Target, a bacterial toxin of the type II toxin-antitoxin RelE/ParE family: MNRRRVVFSPEAQADLLDLYEWIADAASPETAMAYIARVEQFISGFEIGAERGGRRDDVRPGLRTIGFERRLTIAFVVGEDVTILRVFYGGRNWEGALGSH

Starting binder, a nanobody (VHH) numbered sequentially along its chain: QVQLVESGGGLVQPGGSLRLSCAASGFTVDDYNMAWFRQAPGKEREGVSWLLAIGDITTYVDSVKDRFTISRHNANNTVYLQMNMLKPEDTAIYYCAAGDPSSRLRSVRDADYWGQGTQVTVSS

This is the structural model for those sequences.
């Protein structure tokens, strides 16, 4: 297995902030921080074994997606680094967001 | 066809316990945000307990915190509200509600589906 740096796109950072704010408003800041920490811990594992999830080259060349607890879709690409492109919540039409021709 | 059916209400003495059930059909409770609301006589229907699909996060209004526990049992597609240390102020009709995962279910208008309600009466 190759070890790679995990980097977040500006869009993925905004996605995580939006998710934090939604949970904090629905429950509490403490609950939101705990959930985001679990998401970030899961993503940190991509440093080793980044070639995971489903390949979605039909949507965007090099794209991979993986679910987190059936609630999030994490979209990423694997190169020299692992780049997290987006973190989508729920069953939103994420394919349209990534498939811009 | 979506249906929510509450049961388990009744008459109980102060300090007693009840467990309410909300049996769902037409959707999977694990995929929705679920909540219990209550309506006391002459009052507006208000949320008391929430179970969010994301993270299985539970939250409660302060007045029932540490006395009520919301839970889900996926095998029978049912949500529960365990109510302990009941007080006369808890007397109300209790309603199960379900909302889309993007909804916080904070107000009556946020719910997509409602049960018929079950009466809880706490008196000596």

The site on the target comprised a helical face (L19, W22, I23, D25, A26, A27, T31, Y35, R38), strand residues R71, L72 and Y89, and loop residues E69, R70 and G90 to R92. In the starting design, the binder's CDR1 formed salt bridges with target R70 and R71, CDR2 supplied mostly nonpolar contacts, and CDR3 reached W22, D25, A26 and Y89. All structures and outcomes here come from computation, and no affinity was measured.

I54->V in CDR2 decreased predicted affinity. The isoleucine had rested against target L19, I23, Y35 and Y89. Valine, one carbon shorter, no longer reached L19, so it probably filled this hydrophobic patch less well.

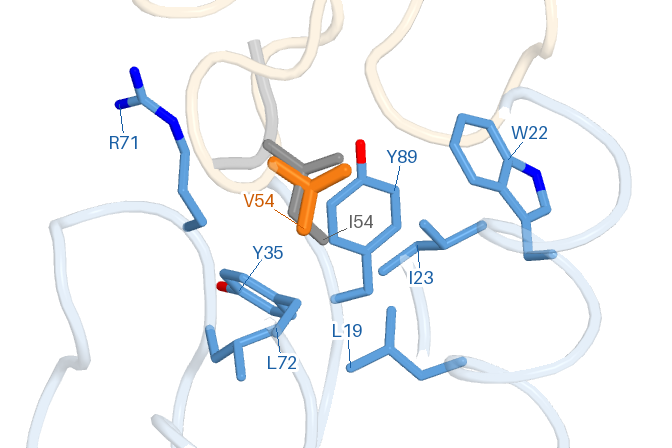
I54->V with target L19, I23, Y35 and Y89, showing the old side chain in gray, the new one in orange and target residues in blue. Each close-up shows one of several predicted models, with close polar atoms joined by dashes; the text goes by what most predictions agree on, which may be fewer bonds.

G55->V, also in CDR2, gave a large predicted loss. The glycine had only grazed target Y35, R38 and E69, and the valine design could not be placed reliably. A branched side chain may not fit here, or the loop may need backbone angles that favor glycine.

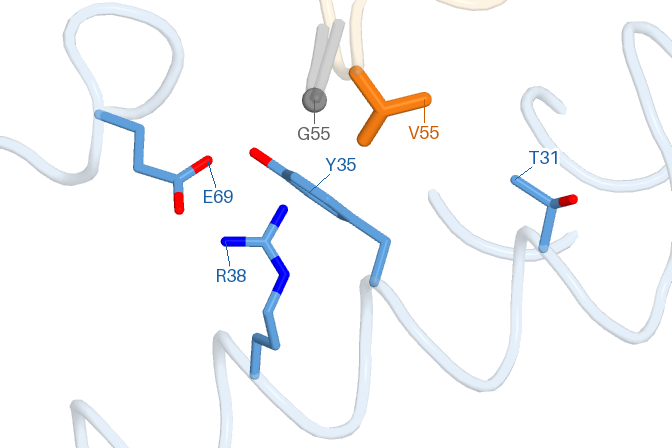
G55->V with target Y35, R38 and E69.

With N33->T in CDR1, predicted affinity decreased. The asparagine had made light contact with target W22, while threonine had no consistent partner, and binder S102 gained contact with target Y89. These small changes did not clearly account for the loss.

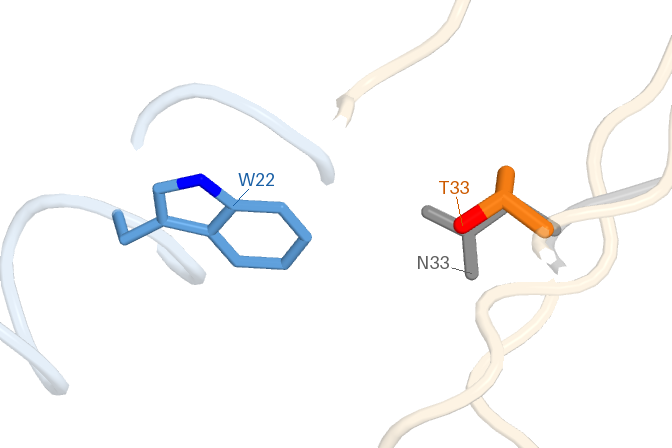
N33->T with target W22.

R106->W in CDR3 lowered predicted affinity sharply. The arginine had hydrogen-bonded to the backbone of target A26, and no dependable complex emerged with tryptophan. A rigid ring is probably a poor substitute for a long, flexible hydrogen-bond donor at this spot.

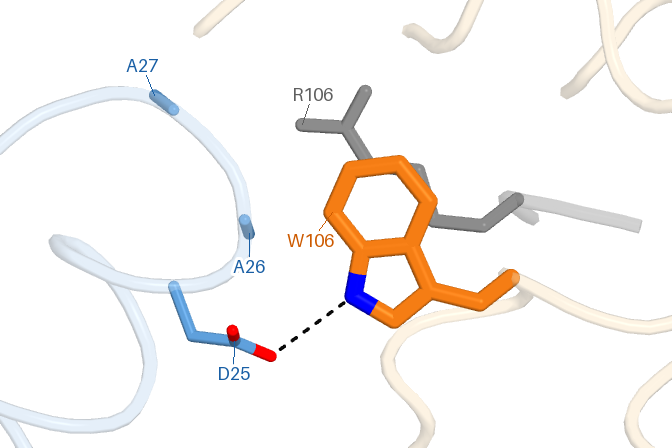
R106->W with target D25, A26 and A27.

I57->H in CDR2 was a predicted loss. Isoleucine had touched target I23 and T31, whereas histidine met A27 and the binder shifted. Binder L52 gained contact with target A26, and binder D100 with G90 and the G91 backbone. However, binder D30 lost its salt bridges to target R70 and R71, and binder A53 its packing against R71, which may have outweighed the additions.

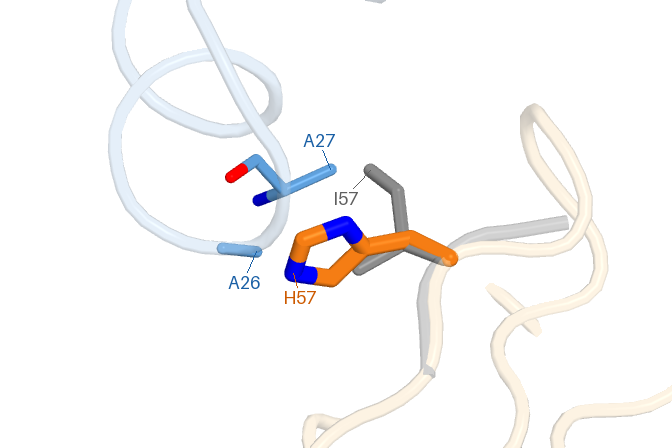
I57->H with target A26 and A27, the old binder laid onto the new pose.

Predicted affinity fell steeply with L52->D in CDR2. The leucine had lain against target W22, and with aspartate the binder's position became uncertain. Putting a carboxylate against an indole ring would sacrifice hydrophobic contact and partly bury a charge, a likely cause.

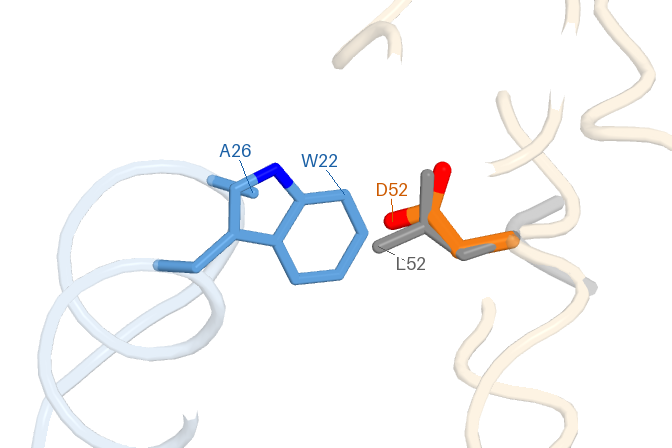
L52->D with target W22 and A26.

S102->R in CDR3 left predicted affinity about the same. Arginine kept serine's backbone hydrogen bond to target W22 and added contact with Y89. Binder T59 also met target A27, and framework R72 was no longer near the like charge of target R71. These apparent benefits brought no net gain, and the starting sequence remained the best design so far.

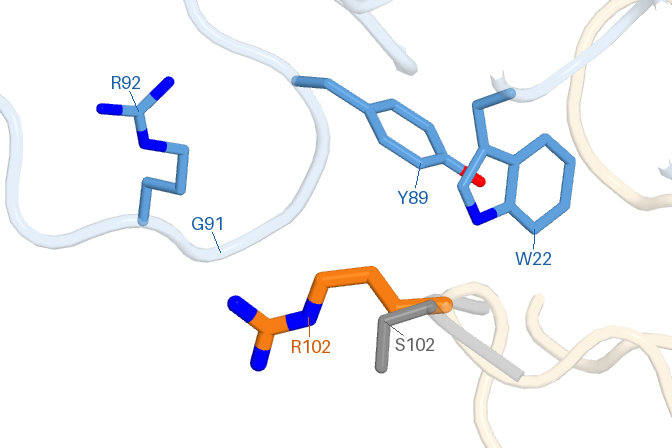
S102->R with target W22, Y89, G91 and R92.

I57->Y decreased predicted affinity. Tyrosine kept the contact with target T31 but exchanged I23 for Y35, and binder I54 lost touch with target L19. Like histidine, it failed to engage I23, suggesting that a compact aliphatic side chain suits this position better than a ring.

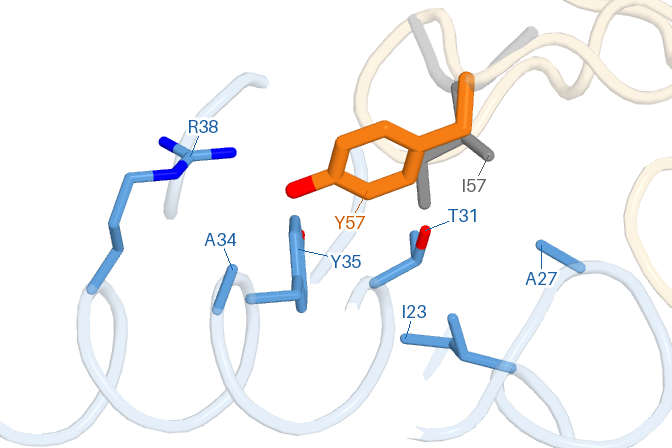
I57->Y with target I23, T31 and Y35.

N33->R brought a large predicted loss. Where asparagine had brushed target W22, arginine left the complex without a trustworthy model. Since threonine also fared worse, asparagine may help shape the binder's loops in a way its slight target contact did not reveal.

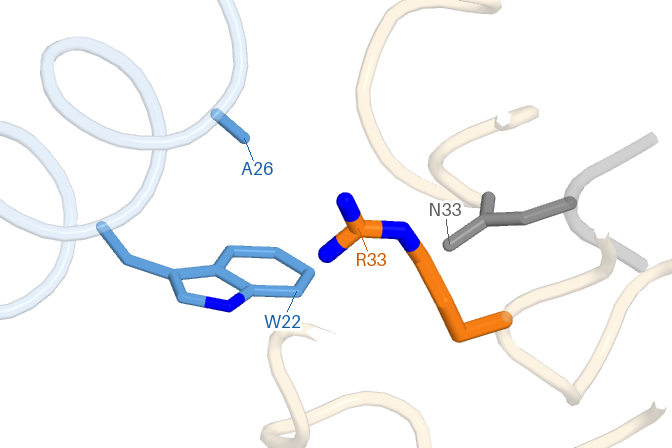
N33->R with target W22 and A26.

For R104->Y in CDR3, predicted affinity decreased greatly. The arginine had lain along target W22, D25 and A26 and formed a salt bridge with D25. The tyrosine design had no well-defined placement, plausibly because tyrosine can offer packing but cannot supply the positive charge.

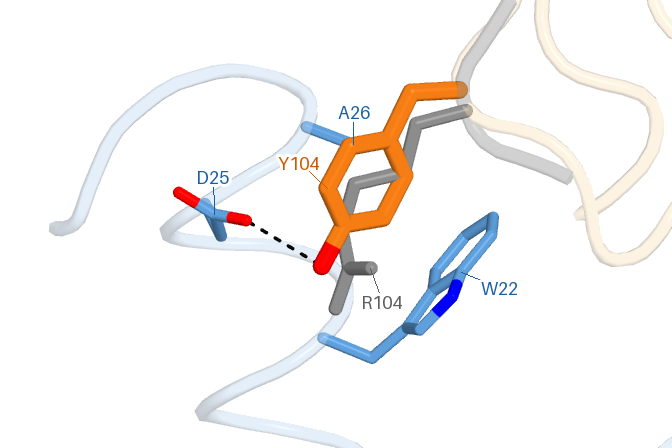
R104->Y with target W22, D25 and A26.

P101->M in CDR3 increased predicted affinity. Methionine preserved proline's backbone hydrogen bond to target Y89 and added packing against R71, Y89 and G90. Its long, flexible side chain seemed to cover surface that proline could not reach. This became the best design so far.

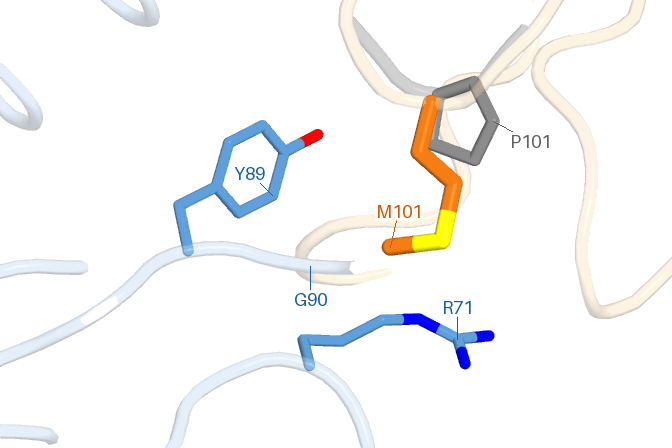
P101->M with target R71, Y89 and G90.

S102->Y, added to that design, gave a predicted gain. Serine's backbone hydrogen bond to target W22 gave way to tyrosine contacts with Y89 and R92, and binder I57 regained contact with target I23. Arginine had also reached Y89 without benefit, though before M101 was present, so the ring's fit against both Y89 and R92 may have been what helped. Y102 was carried forward with M101.

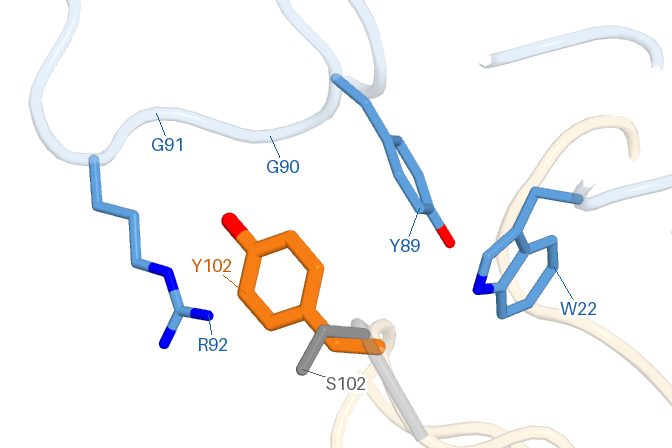
S102->Y with target W22, Y89 and R92.

With D30->E in CDR1, predicted affinity increased. Glutamate retained the salt bridge to target R70 and the backbone hydrogen bond to R71, but lost aspartate's salt bridge to R71. The contacts did not explain the gain, although the longer side chain may have sat more comfortably. E30 joined M101 and Y102 in the best design so far.

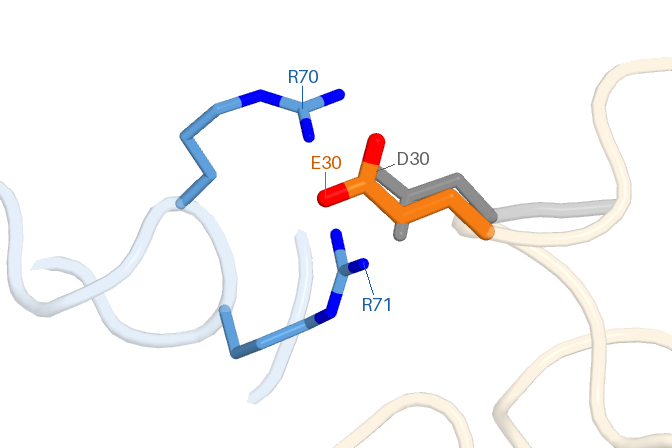
D30->E with target R70 and R71.

E30->Y was a predicted loss. Tyrosine kept the backbone hydrogen bond to target R71, leaned against R70 and R71, and hydrogen-bonded to the E69 backbone, while binder I54 regained target L19. The salt bridge to R70 disappeared, however, and binder R72 again came near the positive charge of target R71. That repulsion or the ring's bulk may have been responsible.

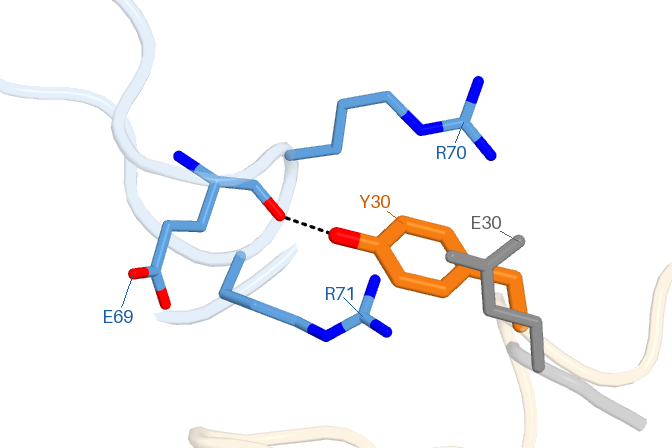
E30->Y with target E69, R70 and R71.

T59->F in CDR2 lowered predicted affinity. Threonine had touched target A27 in the best design so far, and phenylalanine touched both A26 and A27. The added contact did not explain the result, but a large ring may have crowded this part of the helix.

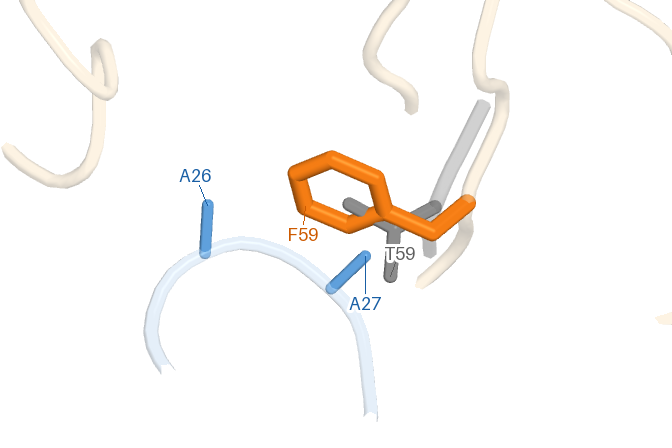
T59->F with target A26 and A27.

D100->T in CDR3 made little difference to predicted affinity. Neither residue had a consistent contact with the target, and binder Y102 lost a hydrogen bond to the target G91 backbone at no evident cost. The acid appeared dispensable, but with no gain from the mutation, D100 stayed.

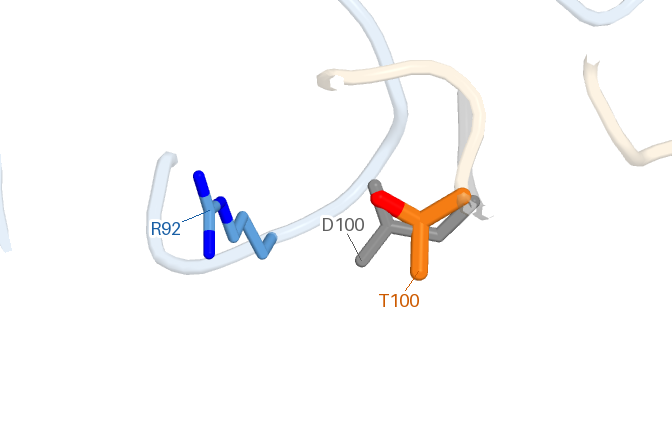
D100->T with target R92.

I57->K caused a large predicted loss. Isoleucine's contacts with target I23 and T31 gave way to a complex that could not be modelled with confidence. As with histidine and tyrosine, the replacement probably lacked the compact nonpolar shape this spot favors, and lysine also brought a charge.

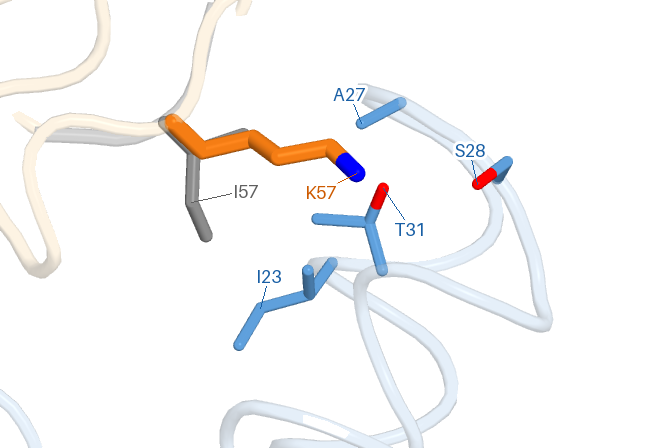
I57->K with target I23, A27 and T31, the variant laid onto the earlier design's pose.

After E30->Q, predicted affinity was essentially unchanged. Glutamine kept the backbone hydrogen bond to target R71 and lost the salt bridge to R70. Glutamate and glutamine have similar shapes and both aspartate and tyrosine did worse, so length and shape probably mattered more than charge. E30 was retained.

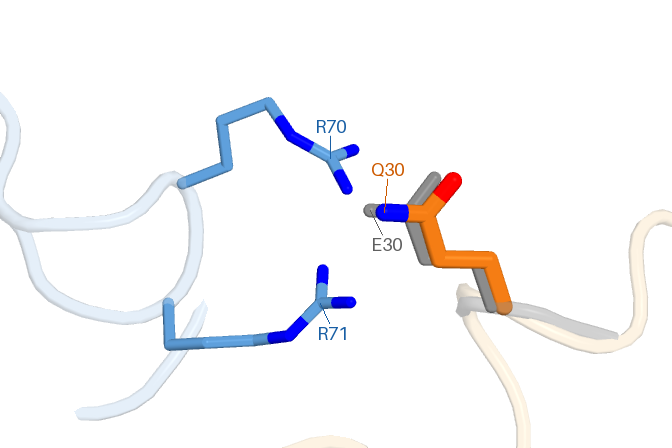
E30->Q with target R70 and R71.

The best design overall was D30->E + P101->M + S102->Y, with a confidently modelled interface and a large predicted gain over the start.

Final sequence: QVQLVESGGGLVQPGGSLRLSCAASGFTVEDYNMAWFRQAPGKEREGVSWLLAIGDITTYVDSVKDRFTISRHNANNTVYLQMNMLKPEDTAIYYCAAGDMYSRLRSVRDADYWGQGTQVTVSS

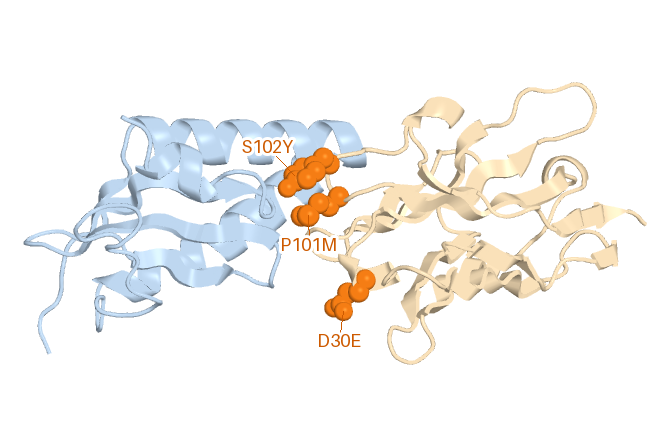
The whole final complex, with the target in pale blue, the binder in pale orange and the side chains that differ from the start as orange spheres.

Against the target's helical face, the predictions favored aliphatic side chains in CDR2: L52 on W22, I57 on I23 and T31, and I54 on Y35, reaching across to R71 and Y89. They also favored binder R104, which combined packing with a salt bridge to target D25. Around target Y89 to R92, they preferred more side-chain surface in CDR3, from a flexible methionine at 101 and an aromatic tyrosine at 102. Beside target R70 and R71, glutamate or glutamine suited binder position 30. Binder D31 and A53 also engaged this basic patch, but were never varied.

The predictions disfavored an acid at binder position 52, a shorter side chain at 54, rings or lysine at 57, and aromatic replacements at 30, 59, 104 and 106. They also favored leaving N33, G55 and R106 alone, although none was a prominent contact in the final complex.